The target was pyridoxamine 5'-phosphate oxidase from Thermodesulfobacteriota.

Target sequence: MNRKELMALFNNPTRLGTLATADSSGKVDNAVFSALQMVDENTVMMAIGDNRSYANLRENPRAAFVFFHPAPDPYAWQGGRVYMSVVKADESGPVFDQMVGTVRQMAGDRAADNIKAVLTFAIDEVRPLIDSGK

Starting minibinder: SDDLGDLSEEERKIALFKIAINRAKDFLAEVIENGSEEDAEYAKELFKRFKKFAEEKLNSDLSAEEFKRYIDFAESIFKSFGFFFN

Folding the sequences together gives this model.
């Protein structure tokens, strides 16, 4: 799957996904997140609250996002595993205001006020959702 | 066949808009039929917000690609009921 195809599948709004993070000691966490988008072939942007996942990313910028589109047949599920690293965190300013503004317009003040940061990730590696091996 | 490559940027945005609105209506209908009354009322409110947002972006100077990104992101917020901002 090339990066254009990945971007189309990743940004399709029926996507579900989980973000894996770890603290500096390697203690793992995994949580459902939906406010992610590929903004180009190498970059993911994410709105995130003040939570354990964000705390982990401040200590360890590496993350893995597994995403999928369920289907009745398990082998027809589409998706991928995106390994990525935080390269920027915006807690204010135009990047932050733009994404928070969209959330405010769509979901209201409570949802928008819960956003602590807009994270920019560089994609390190992409693997198939179902790894048939080597 | 009618591939999107023959359409102007504005025609492509209109086609994408119609697809997104129809998907949103289908989701809303599902919530009304199968969800709680509280969820149904909230989904109706979110659909109004989504439609207004989509109309605003349709009327802006965005490329079709930029328009699609904004609309897809907004639709994902709608379908999650804004729930996953923790």
């Amino acid at each position: 799957m090339n990066r254009k195809e990945l971007m189309a599948l990743f940004n399709n709004p029926t996507r579900l996904g989980t973000l894996a993070t770890a603290d500096s000691s390697g203690k793992v966490d995994n949580a459902v997140f939906s406010a992610l988008q590929m903004v180009d072939e190498n970059t993911v942007m994410m709105a995130i609250g003040d939570n354990r996942s964000y705390a982990n990313l401040r200590e360890n910028p590496r993350a893995a996002f597994v995403f999928f589109h369920p289907a009745p047949d398990p082998y027809a599920w589409q998706g991928g595993r995106v390994y990525m690293s935080v390269v920027k965190a915006d807690e204010s300013g135009p990047v932050f205001d733009q994404m928070v503004g969209t959330v405010r317009q769509m979901a209201g003040d409570r949802a928008a006020d819960n956003i602590k940061a807009v994270l920019t990730f560089a994609i390190d590696e992409v693997r198939p959702l179902i790894d048939s091996g080597k | 066949s009618d591939d999107l490559g023959d359409l102007s940027e504005e025609e492509r945005k209109i086609a994408l808009f119609k697809i997104a609105i129809n998907r949103a209506k289908d989701f809303l209908a599902e919530v009304i039929e199968n969800g709680s009354e509280e969820d149904a009322e909230y989904a109706k409110e979110l659909f109004k917000r989504f439609k207004k947002f989509a109309e605003e972006k349709l009327n802006s100077d965005l490329s079709a690609e930029e328009f699609k990104r904004y609309i897809d992101f907004a639709e994902s917020i709608f379908k999650s009921f804004g729930f996953f901002f923790n």

Every structure and change in binding here was predicted by a model, and none was measured in the lab.

## Round 1: G82->Q

Here was the call for G82->Q: predicted binding was flat. On the binder's third helix, glycine had grazed target A107, and glutamine found no lasting partner. Binder F85 picked up target A111 and N114 to no clear benefit, so the starting design remained the parent sequence.

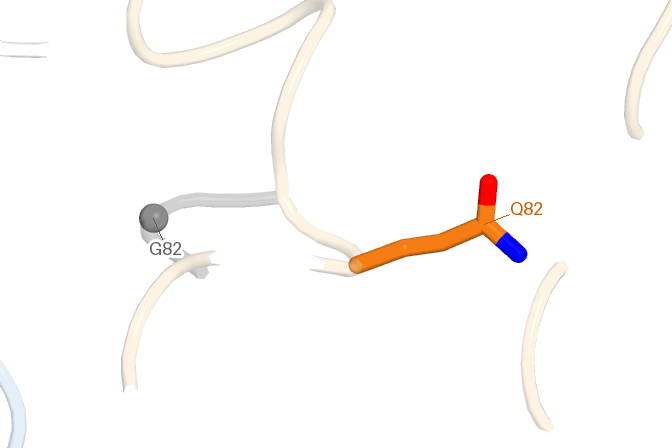
G82->Q, with the old binder laid onto the new pose: old residue gray, new orange, and no target residue (blue in other close-ups) near enough to draw. Dashes in these pictures mark polar contacts in a single prediction; the description keeps to bonds found in a majority of the models.

## Round 2: I77->M

According to the prediction, the I77->M variant bound worse than the parent sequence. This third-helix isoleucine had rested against target V103 and M106, and with methionine the binder could not be placed reliably. Perhaps that hydrophobic patch suited a compact, branched side chain over a long, flexible one.

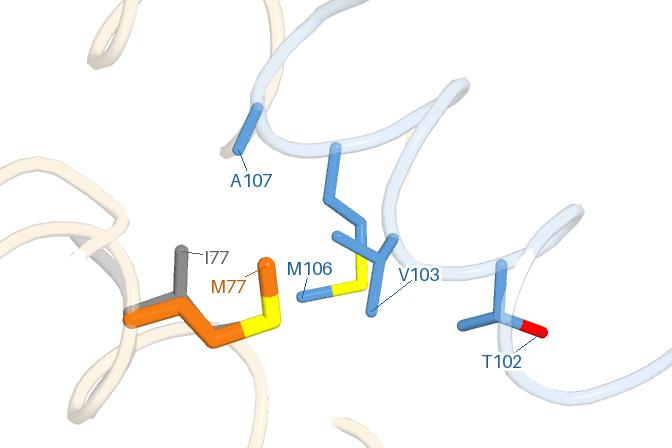
I77->M beside target T102, V103, M106 and A107.

## Round 3: L46->Q and S76->L

It seemed that L46->Q with S76->L left predicted affinity higher. On the second helix, L46 had only skimmed target M106 and A107, whereas glutamine lay against A107 and hydrogen-bonded to its backbone. On the third, L76 kept serine's contact with target P13 and added R15. Binder R49 also shifted from target M106 to A107 and G108, while binder E56 lost its hydrogen bond to target Q105. Either mutation could have supplied the gain, and both were carried forward.

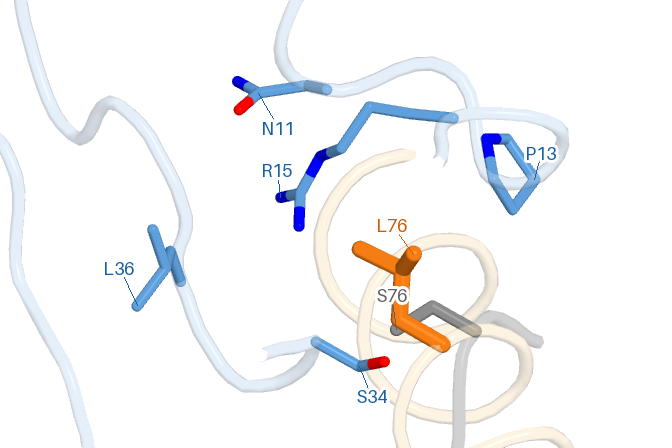
S76->L among target N11, P13, R15, S34 and L36.

## Round 4: L76->K and N86->A

Once L76->K and N86->A were in the sequence, computed affinity was far lower, and no trustworthy complex emerged. Lysine would have brought positive charge near target R15, while alanine removed the amide of the binder's last residue, which had touched target F33 and N51. Either could have hurt.

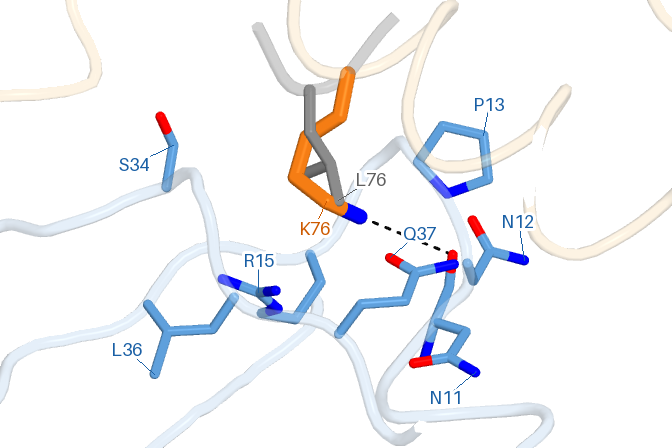
L76->K with target residues including P13, R15 and Q37.

## Round 5: F84->L

The call for F84->L was no real change in predicted binding. At the end of the third helix, phenylalanine had brushed target A111; leucine also brushed F33, S34, A35 and A47. Binder F85 gained target A47, I48 and G49, but touching more surface brought no advantage, and F84 stayed.

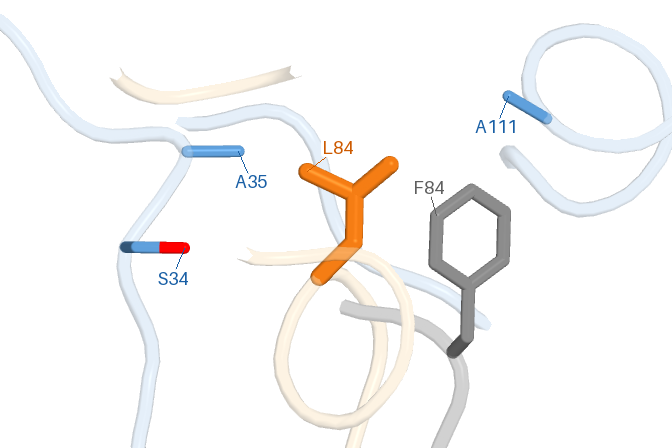
F84->L near target S34, A35 and A111, with the old binder laid onto the new pose.

## Round 6: F50->Y

The model had the F50->Y variant binding less well than the parent sequence. Either ring on the second helix only grazed target M106, so the contacts did not explain the cost of the added hydroxyl.

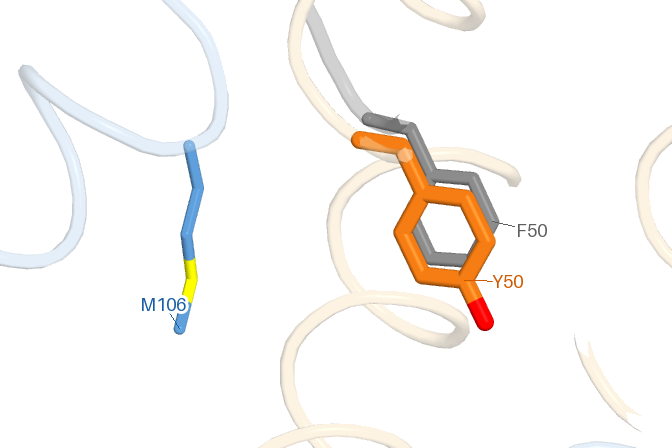
F50->Y beside target M106.

## Round 7: F53->T and L76->R

F53->T with L76->R appeared to leave modelled affinity lower. On the second helix, threonine kept target Q105 but lost the ring's contact with M106. Arginine hydrogen-bonded to target Q37 and the backbones of N11 and L36, yet sat close to the positive R15. Repulsion, lost hydrophobic packing or both may have outweighed those bonds.

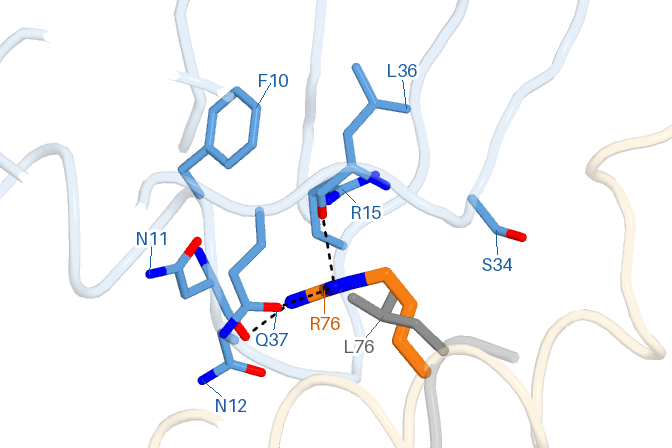
L76->R with target residues including N11, R15, L36 and Q37.

## Round 8: L76->A

With L76->A in place, expected affinity fell sharply, and the model found no convincing docking arrangement. This lone mutation suggested that leucine's packing against target P13 and R15 mattered. Size could not be the whole story, though, since the starting design had docked with a small serine there.

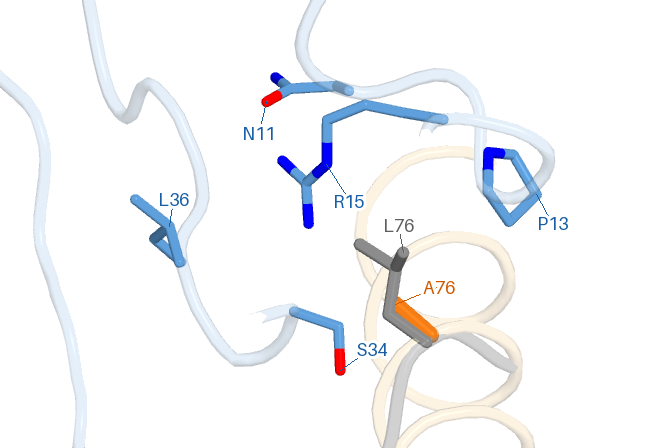
L76->A among target N11, P13, R15, S34 and L36.

## Round 9: F50->Y and F81->Y

For F50->Y with F81->Y, the call was that predicted binding went down. Y50 still skimmed target M106. On the third helix, Y81 grazed target A111 where phenylalanine had lacked a steady partner, and binder N86 lost target F33. Since F50->Y had already hurt alone, the drop could not be pinned on F81->Y.

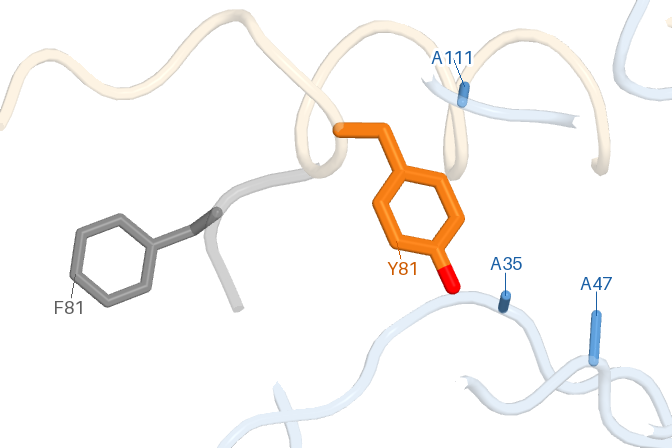
F81->Y near target A35, A47 and A111, with the old binder laid onto the new pose.

## Round 10: F73->T

By the prediction, the F73->T variant bound far worse than the parent sequence. From the third helix, phenylalanine had bridged target A35 and Q37 and the helical residues M99 and M106. Small, polar threonine presumably could not fill that largely hydrophobic space, and the binder's placement became uncertain.

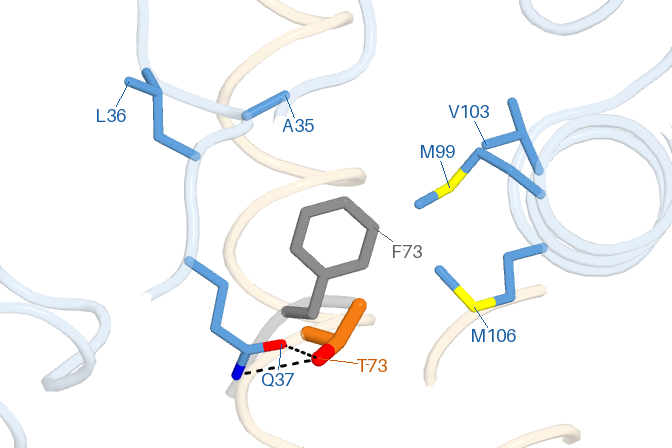
F73->T among target A35, L36, Q37, M99, V103 and M106.

## Round 11: K79->R

K79->R seemed to raise computed affinity. This third-helix lysine had scarcely reached target P13, while arginine settled against both P13 and T14, and binder R49 regained target M106. The broad, flat guanidinium group may have covered that target loop better. R79 joined the parent sequence.

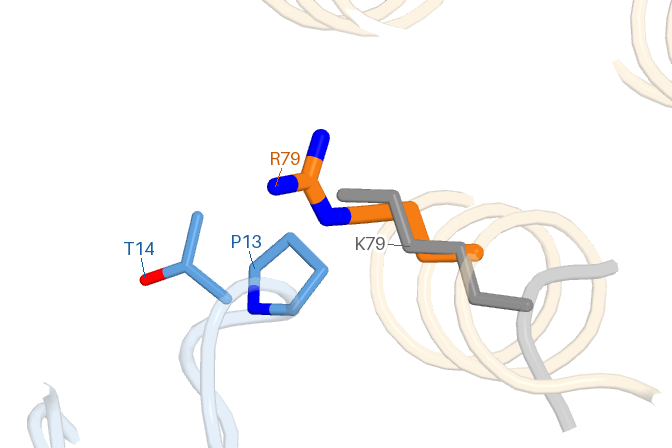
K79->R beside target P13 and T14.

## Round 12: R69->F

Once R69->F was in, predicted affinity was essentially unchanged. This third-helix position hydrogen-bonded to target Q37 through its own backbone, and the bond survived the swap. The ring added packing against target Q37 and V39 without evident benefit, so R69 stayed.

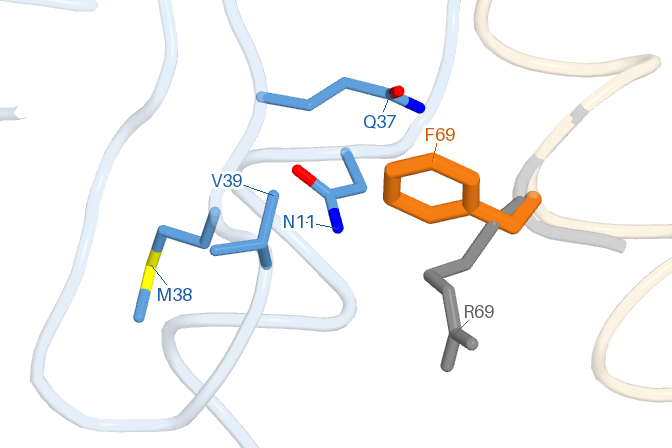
R69->F near target N11, Q37, M38 and V39.

## Round 13: A74->L

The call on A74->L was weaker modelled binding. Both residues touched target M106 from the third helix, but the surroundings shifted. Binder Q46 lost its hydrogen bond to target A107, and binder R49 left A107 and G108 for the backbone of Q105. Binder F50 and I77 gained target M106 and V103, respectively, without making up the loss. The extra bulk may have nudged the second helix out of position.

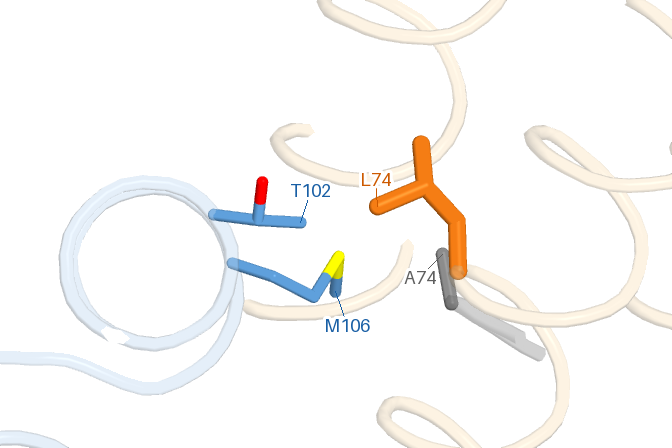
A74->L beside target T102 and M106.

## Round 14: R69->F and F81->Y

According to the prediction, the variant with R69->F and F81->Y bound about as well as the parent sequence. F69 behaved as before. Binder F81, by now resting against target A107 and A111, traded that packing for tyrosine's hydrogen bond to target R110, possibly an even exchange. Neither mutation was kept.

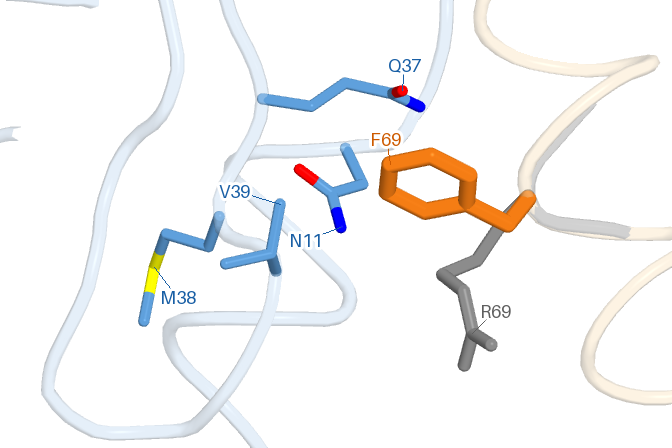
R69->F in the double mutant, near target N11, Q37, M38 and V39.

## Round 15: E75->P and F83->L

E75->P with F83->L appeared to leave predicted affinity much lower, with no dependable bound structure. Glutamate had lain against target P13, and phenylalanine had lightly touched target S34. Proline lacks the backbone hydrogen that helices rely on and may have distorted the third helix, though its effect could not be separated from leucine's.

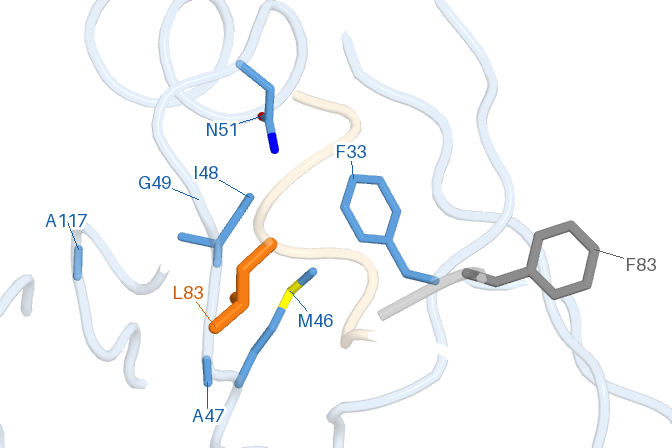
F83->L, with the variant laid onto the earlier pose, near target residues including F33, A47 and N51.

## Round 16: D6->G and S80->G

Once D6->G and S80->G were in the sequence, computed affinity was higher. Binder position 6, in a loop, had no steady target partner either way. On the third helix, serine's hydrogen bond to target S34 gave way to one from glycine's backbone. Binder F84 gained target I115 and binder F85 gained R110, while binder R49 lost M106. Removing the side chain may have let the helix sit closer, but neither mutation was tested alone. Both entered the parent sequence.

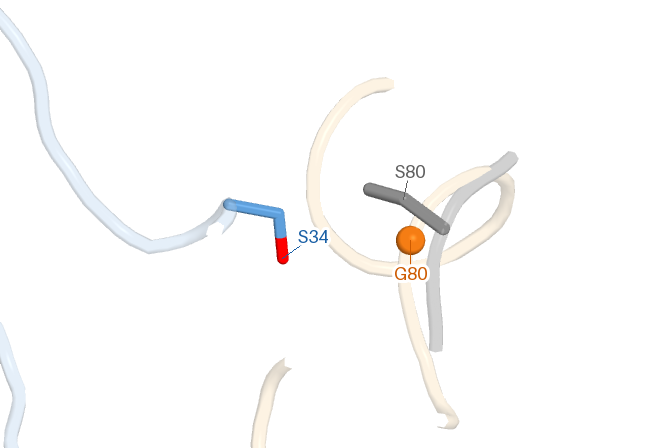
S80->G beside target S34.

## Round 17: G82->R

Here was the call for G82->R: predicted binding was up. Neither residue made lasting contact with the target from this third-helix position, and binder F53 lost target T102. The contacts did not explain why arginine helped where glutamine, in an earlier parent sequence, had not. R82 was kept.

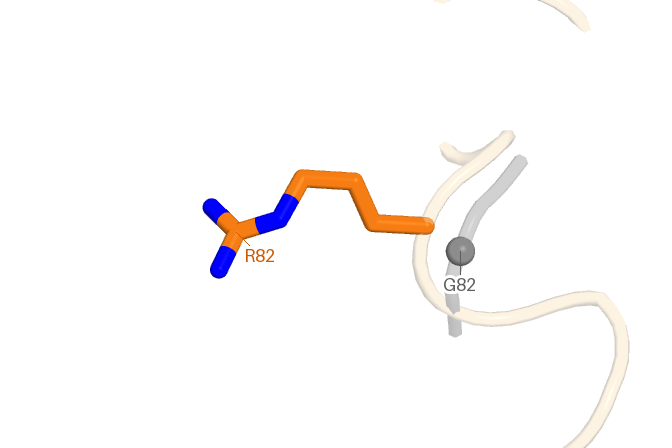
G82->R, with no target residue near enough to draw.

## What the predictions favored

The best design came from round 17 and carried D6->G, L46->Q, S76->L, K79->R, S80->G and G82->R. It was predicted to bind far better than the start, with a confidently modelled interface.

Final sequence: SDDLGGLSEEERKIALFKIAINRAKDFLAEVIENGSEEDAEYAKEQFKRFKKFAEEKLNSDLSAEEFKRYIDFAELIFRGFRFFFN

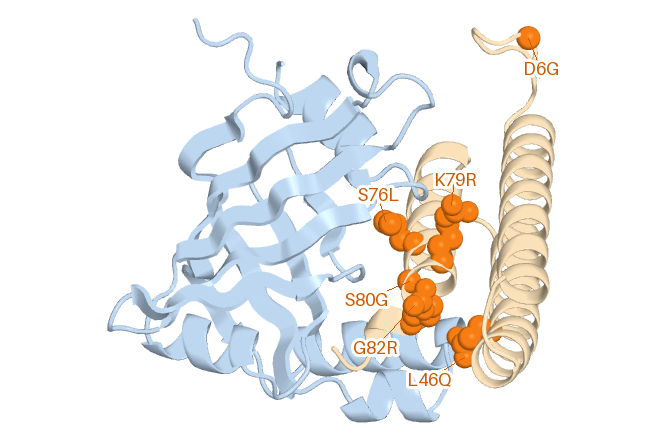
The final complex, with the target pale blue, the binder pale orange and side chains that differ from the start as orange spheres.

The predictions favored an interface carried mainly by the binder's third helix. Toward target A35 and M106, that meant a large aromatic at 73, a small residue at 74 and a branched hydrophobe at 77. Toward the target loop from P13 to R15, it meant leucine at 76 and arginine at 79, which ended up hydrogen-bonded to the P13 backbone.

On the second helix, binder Q46 bonded to the target's A107 backbone and binder F53 covered Q105 and M106. At the tail, binder F84 and F85 lay around target A111 and N114, and binder N86 bonded to V32 and N51. Support for binder Q46, F53, G80 and N86 came only from paired mutations, and R82 helped without a visible contact. Positions 69 and 84 tolerated the swaps tried.

The predictions disfavored shrinking binder F73 or L76, enlarging A74, and placing methionine at 77 or tyrosine at 50. On the weaker evidence of paired mutations, they also argued against proline in the third helix and positive charge at 76, beside target R15.